# Designing a minibinder against ER membrane protein complex subunit 2

The target was ER membrane protein complex subunit 2 from the BOP clade of grasses, in a sequence that may cover just one domain. The protein belongs to a complex that helps insert proteins into the endoplasmic reticulum membrane.

Target sequence: MAAAATATAAAADDEARLLRLEEQAEHGGGGAWEYLCLVRKLRARRPDPVLRIGLELLNNSSARSRLASEQWTLYEQVAVAAMDCQRLDVAKDCIGVLSKKFPGSARVGKFFWISA

Starting minibinder, 69 residues: MSEAERLFEQLLESDGKEAEKLHKKMKKLVKKDPGNFDLIEKLYEANEERATIIQEEYFNELKKIAEAQ

The target's site was mostly helical. It included the hydrophobic Trp72, Leu98, Phe102 and Val108, the basic Arg40, Arg43, Arg107 and Lys110, the acidic Glu70 and Glu76, and the polar Ser69, Thr73 and Ser105.

All structures and binding effects below are model predictions, and experiments might show otherwise. Each variant was made from the best design so far, the incumbent, and compared with it. Mutations always refer to the binder.

## Helix 4 and the aromatic residues

E57M was expected to raise affinity for the target. The binder's Glu57, in helix 4, had rested against the target's Phe102, and methionine kept that contact. A flexible, nonpolar side chain probably suited the aromatic ring better than a carboxylate, which is costly to shield from water. Met57 was carried forward.

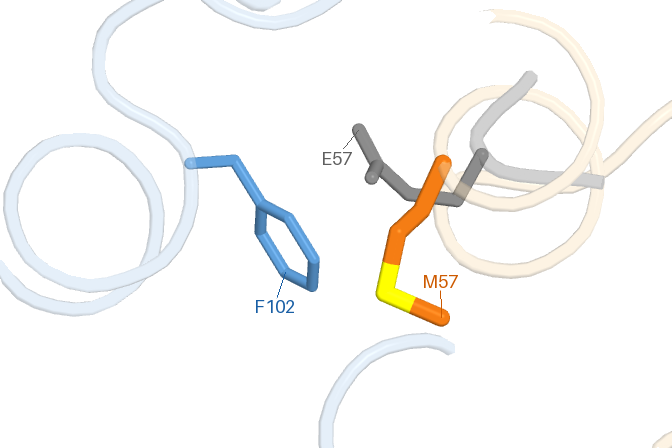
E57M beside the target's Phe102, with the old side chain in gray, the new one in orange and target residues in blue. In every panel, a dashed line is a polar contact in that particular model; the text follows the consensus of the predictions, so the two can differ.

With I53P, the binder was predicted to bind far less avidly. Ile53, at the start of helix 4, had nestled against the target's Trp72, Glu76, Phe102 and Arg107, and its backbone had hydrogen-bonded to Glu76. The proline variant could not be placed reliably on the target. Proline has no amide hydrogen to donate and offers less hydrophobic reach, either of which could account for this. Ile53 stayed.

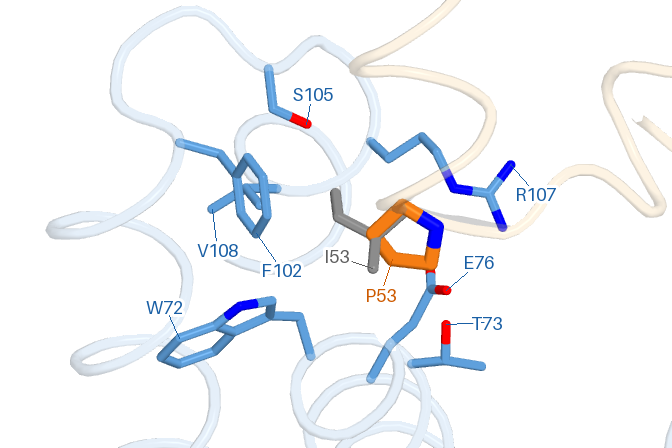
I53P laid onto the earlier design's pose, with the target's Trp72, Glu76, Phe102 and Arg107.

I54M came out as a predicted upgrade to binding. Both side chains at this helix 4 position touched the target's Trp72, so no new partner explained the gain. The longer, unbranched methionine may have settled more comfortably against the indole ring. This variant became the incumbent.

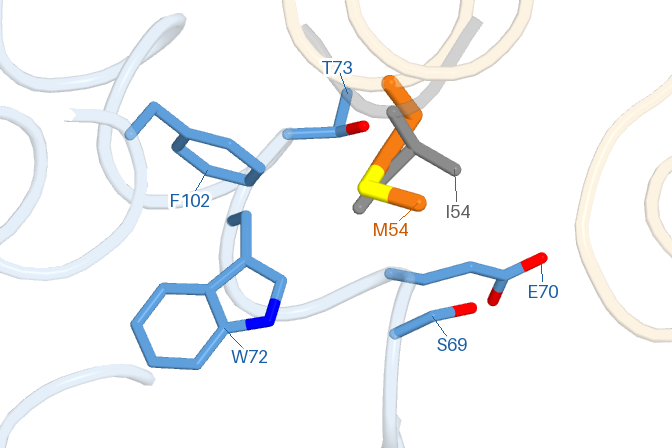
I54M with the target's Trp72 and neighbors including Ser69 and Thr73.

## The loops and nearby positions

The paired D15E and A51S substitutions enhanced computed affinity. The binder's Asp15, in the loop after helix 1, had sat near the like charge of the target's Glu70. The longer glutamate remained beside Glu70 but also reached the target's Arg40 to form a salt bridge. In the loop before helix 4, Ser51 kept alanine's backbone hydrogen bond to the target's Arg107 and added one through its hydroxyl. Either mutation could have supplied the benefit, and both were kept.

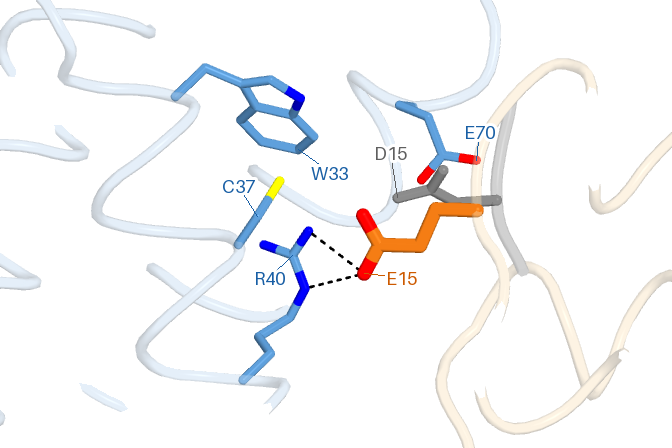
D15E with the target's Arg40 and Glu70, alongside Trp33 and Cys37.

The variant combining L11F, E49D and T52N was predicted to bind the target better. Binder positions 11, in helix 1, and 49, in helix 3, made no lasting contact with the target before or after. Loop residue Asn52 only grazed the target's Thr73, Glu76 and Arg107, as threonine had. The contacts did not explain the improvement, and all three mutations passed into the incumbent together.

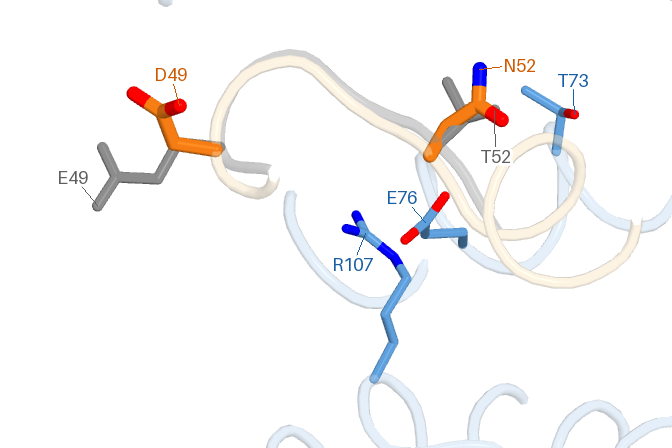
T52N and E49D with the target's Thr73, Glu76 and Arg107.

## The surface around Phe102 and Arg107

I53L together with M57A was expected to lower affinity sharply. Leu53 kept the backbone hydrogen bond to the target's Glu76 and still met Phe102, but it traded Trp72 and Arg107 for Leu98 and Val108. Ala57 also touched Phe102, though with only a methyl group to offer. Elsewhere, the binder's Glu48 lost its backbone hydrogen bond to Arg107. A shifted fit at 53, thinner coverage at 57, or both could have been responsible. Neither mutation was kept.

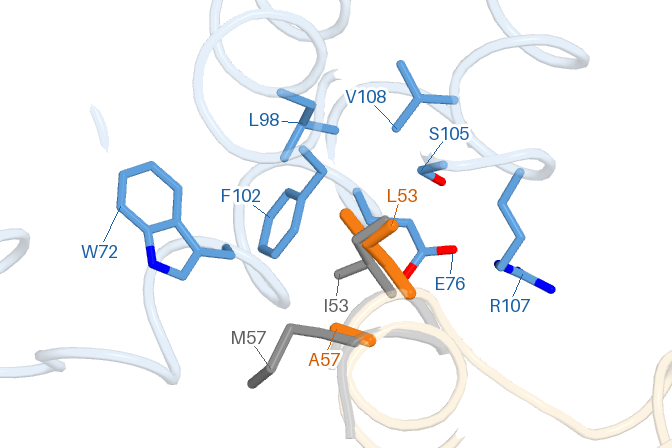
I53L and M57A among the target's Trp72, Glu76, Leu98, Phe102 and Val108.

With E56W, the modelled binder held the target much less avidly. Glu56 in helix 4 had hydrogen-bonded to the target's Ser105 and to the backbone of Ala106 and Arg107. Tryptophan lay against Phe102, Ser105 and Arg107 but made none of those bonds, and the binder's Glu48 again lost its backbone bond to Arg107. A carboxylate is well suited to accepting bonds from hydroxyl and amide groups, and extra aromatic surface apparently could not replace it. Glu56 was retained.

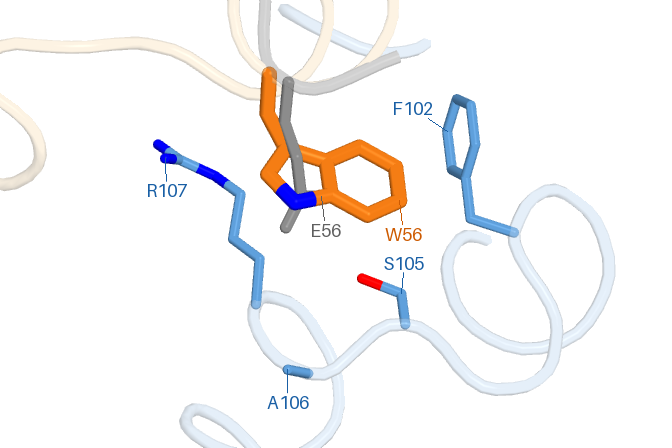
E56W with the target's Phe102, Ser105, Ala106 and Arg107.

S51W amounted to a downgrade in predicted binding. Tryptophan preserved the loop's backbone hydrogen bond to the target's Arg107 and leaned on that residue, but serine's side-chain bond was gone. So was the backbone bond from the binder's Glu48 to Arg107, suggesting that the large ring disturbed the fit around the arginine. The incumbent kept Ser51.

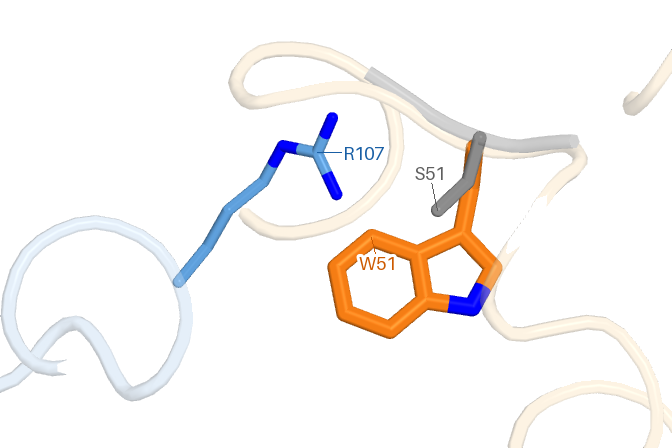
S51W next to the target's Arg107.

The I53V substitution greatly reduced computed affinity. No dependable bound arrangement emerged to compare with isoleucine's contacts to the target's Trp72, Glu76, Phe102 and Arg107. Valine is also beta-branched and can make the same backbone hydrogen bond, but it is one carbon shorter. Taken with the proline result, this suggested that the side chain's precise fit mattered as well as the backbone. The mutation was dropped.

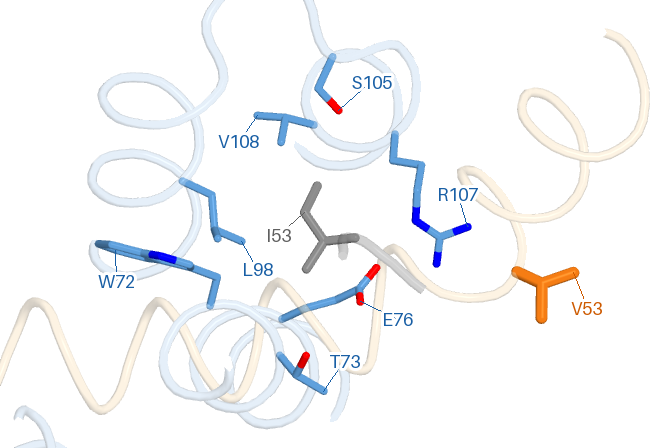
I53V laid onto the earlier design's pose, with the target's Trp72, Glu76, Leu98 and Arg107.

## The edges of the interface

The E15K variant was predicted to bind far worse. The binder's Glu15 had formed a salt bridge with the target's Arg40 while lying near Glu70, and with lysine the model found no convincing way to dock the binder. Reversing the charge might have eased repulsion from Glu70, but it would also have set a positive group beside Arg40. The arginine therefore seemed the more important neighbor, and Glu15 stayed.

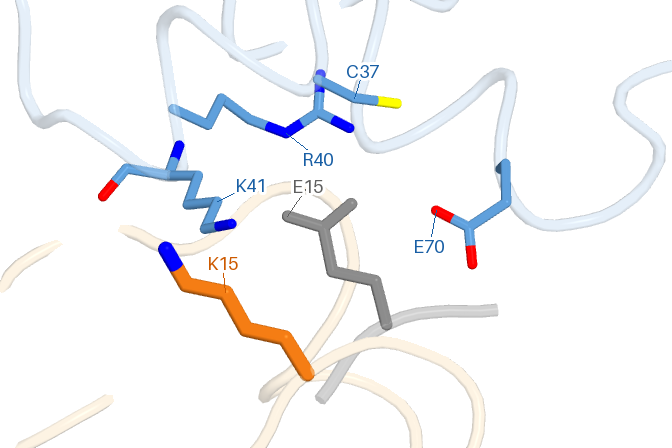
E15K laid onto the earlier design's pose, with the target's Arg40, Lys41 and Glu70.

Q55K was expected to raise affinity. Neither glutamine nor lysine at this helix 4 position engaged the target consistently. The binder's Ser51 even lost its side-chain hydrogen bond to the target's Arg107, and its Met54 lost a contact with the target's Ser69. The contacts gave no reason for the gain, although an effect on helix stability or overall charge was possible. Lys55 joined the incumbent.

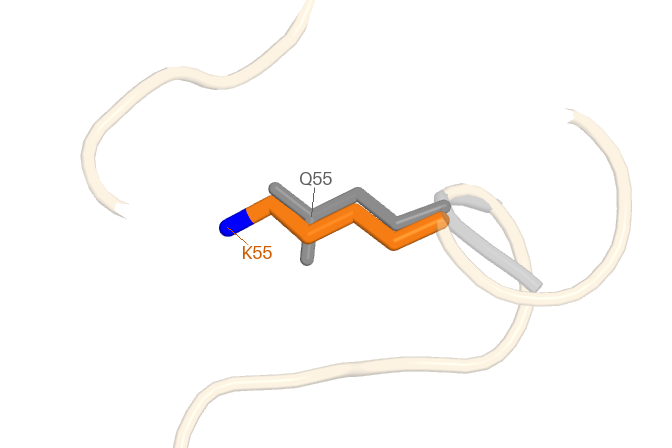
Q55K, with no target residue close enough to be drawn.

With E13L, E48Y and S51Y together, the binder was predicted to bind far less avidly. Leucine in helix 1 gave up Glu13's salt bridge to the target's Arg43. In helix 3, Glu48 had made a salt bridge to the target's Lys110 and a backbone hydrogen bond to Arg107, whereas tyrosine merely brushed both. Tyr51 kept its backbone bond to Arg107, and the binder's Met54 regained contact with the target's Ser69. Lost charge pairing was a plausible cause, but no single mutation could be blamed. All three were discarded.

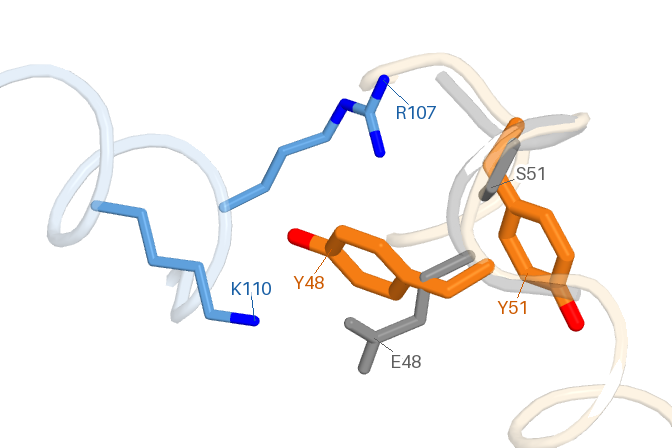
E48Y and S51Y with the target's Arg107 and Lys110.

## The approach to helix 4 and its first turn

N52E registered as a downgrade to modelled binding. The binder's Asn52 had only skimmed the target's Thr73, Glu76 and Arg107. Glutamate pressed against Thr73 and hydrogen-bonded to it, but also brought a negative charge close to Glu76. That repulsion probably outweighed the new bond, a reminder that more contact need not help. Asn52 remained.

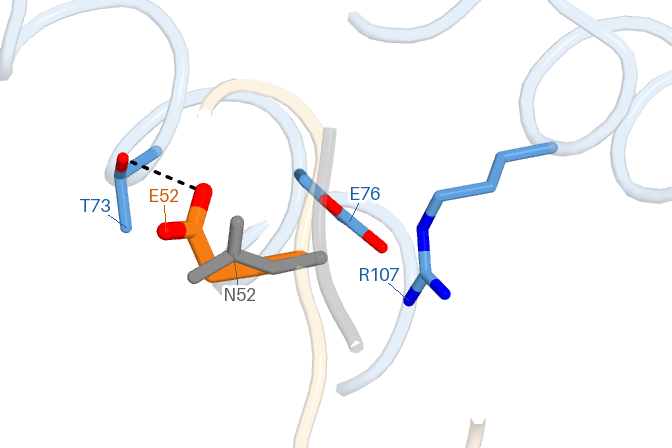
N52E with the target's Thr73, Glu76 and Arg107.

The combined S51I, N52S and M54L substitutions reduced predicted affinity. Ile51 kept the backbone bond to the target's Arg107 and rested against it, while Ser52 made only glancing contact with Glu76 and Arg107. Leu54 lost methionine's contact with the target's Trp72 and just grazed Ser69 and Thr73. The binder's Ile53 also left Trp72, meeting Leu98, Val108 and Phe111 instead. Losing the tryptophan may have been the main cost, though the mutations were not tested separately. The incumbent was unchanged.

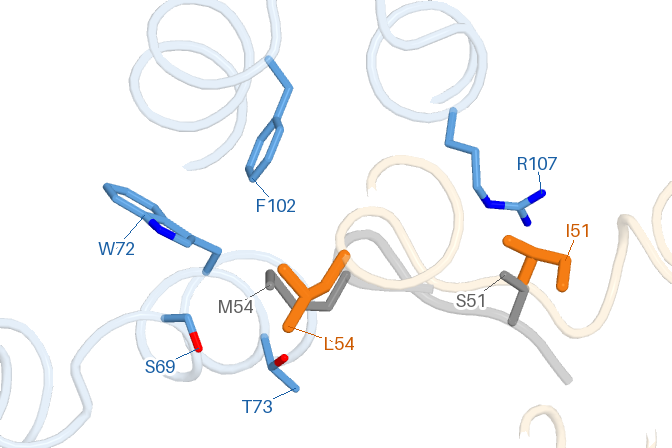
M54L and S51I with the target's Ser69, Trp72, Thr73 and Arg107.

The variant carrying R50L and I53W was predicted to bind far worse. Arg50, in helix 3, had lain near the like charge of the target's Arg43, and Ile53 had fitted against Trp72, Glu76 and Phe102. The variant yielded no trustworthy complex. Leucine would have removed an apparent repulsion, but tryptophan may have been too large for a spot where smaller replacements had also fared poorly. The effect of R50L alone remained unknown, and neither mutation was adopted.

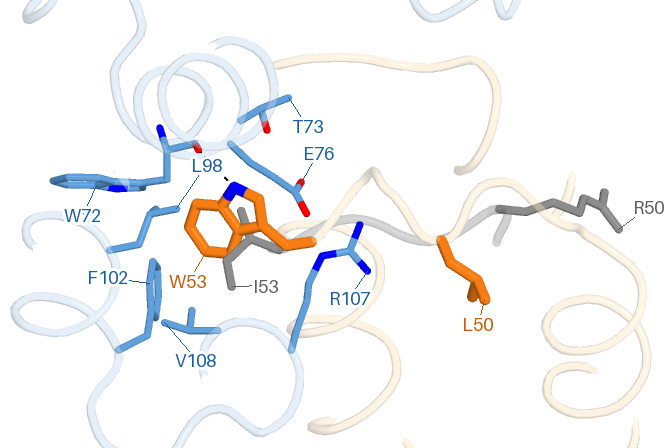
I53W and R50L with target residues including Trp72, Glu76, Phe102 and Arg107.

N52S with M54K was expected to lower affinity substantially. The binder's Asn52 had been only lightly engaged, whereas Met54 had lain against the target's Trp72, and the variant's position on the target was left uncertain. Lysine may have put a charge where a nonpolar group fitted better. However, Ser52 had also appeared in an earlier weaker variant and could have contributed. Both mutations were set aside.

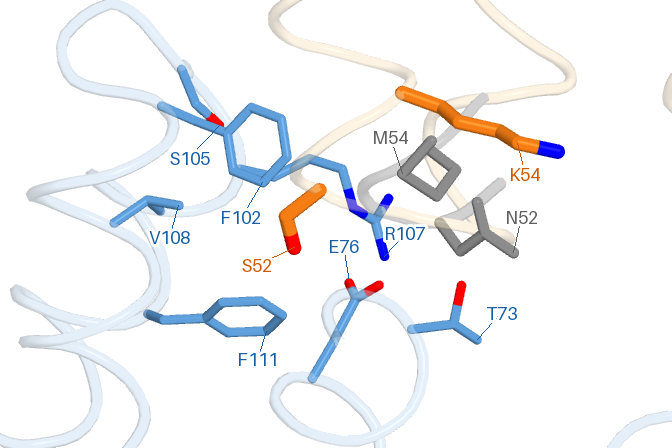
M54K and N52S laid onto the earlier design's pose, with the target's Thr73, Glu76, Phe102 and Arg107.

## The resulting complex

The best design overall was the incumbent established by Q55K. It carried L11F, D15E, E49D, A51S, T52N, I54M, Q55K and E57M. It was predicted to bind far better than the starting design, and its interface was modelled with confidence.

Final sequence: MSEAERLFEQFLESEGKEAEKLHKKMKKLVKKDPGNFDLIEKLYEANEDRSNIMKEMYFNELKKIAEAQ

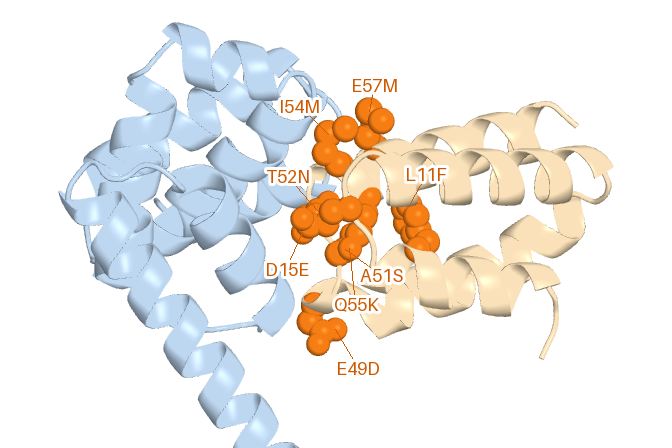
The whole final complex, with the target in pale blue, the binder in pale orange and side chains that differ from the start as orange spheres.

## What the target wanted from a binder

The predictions favored a hydrophobic face on helix 4 covering the target's Trp72 and Phe102. At binder position 53 they favored isoleucine, with its backbone bonded to the target's Glu76; proline and valine fared far worse alone, as did leucine and tryptophan in combinations. Methionine was preferred at both 54 and 57.

Around that core, they favored acidic binder residues with specific partners: Glu56 for the target's Ser105 and the backbone of Ala106 and Arg107, and Glu15 for Arg40. Glu13 and Glu48, paired with the target's Arg43 and Lys110, also looked worth keeping, although they were only mutated together. A small residue at 51 and a neutral asparagine at 52 suited the loop beside the target's Arg107, and Lys55 helped without a steady contact.

The predictions argued against bulky side chains at binder positions 51 and 56, a positive charge at 15, a negative charge at 52, and changes that pulled helix 4 away from the target's Trp72.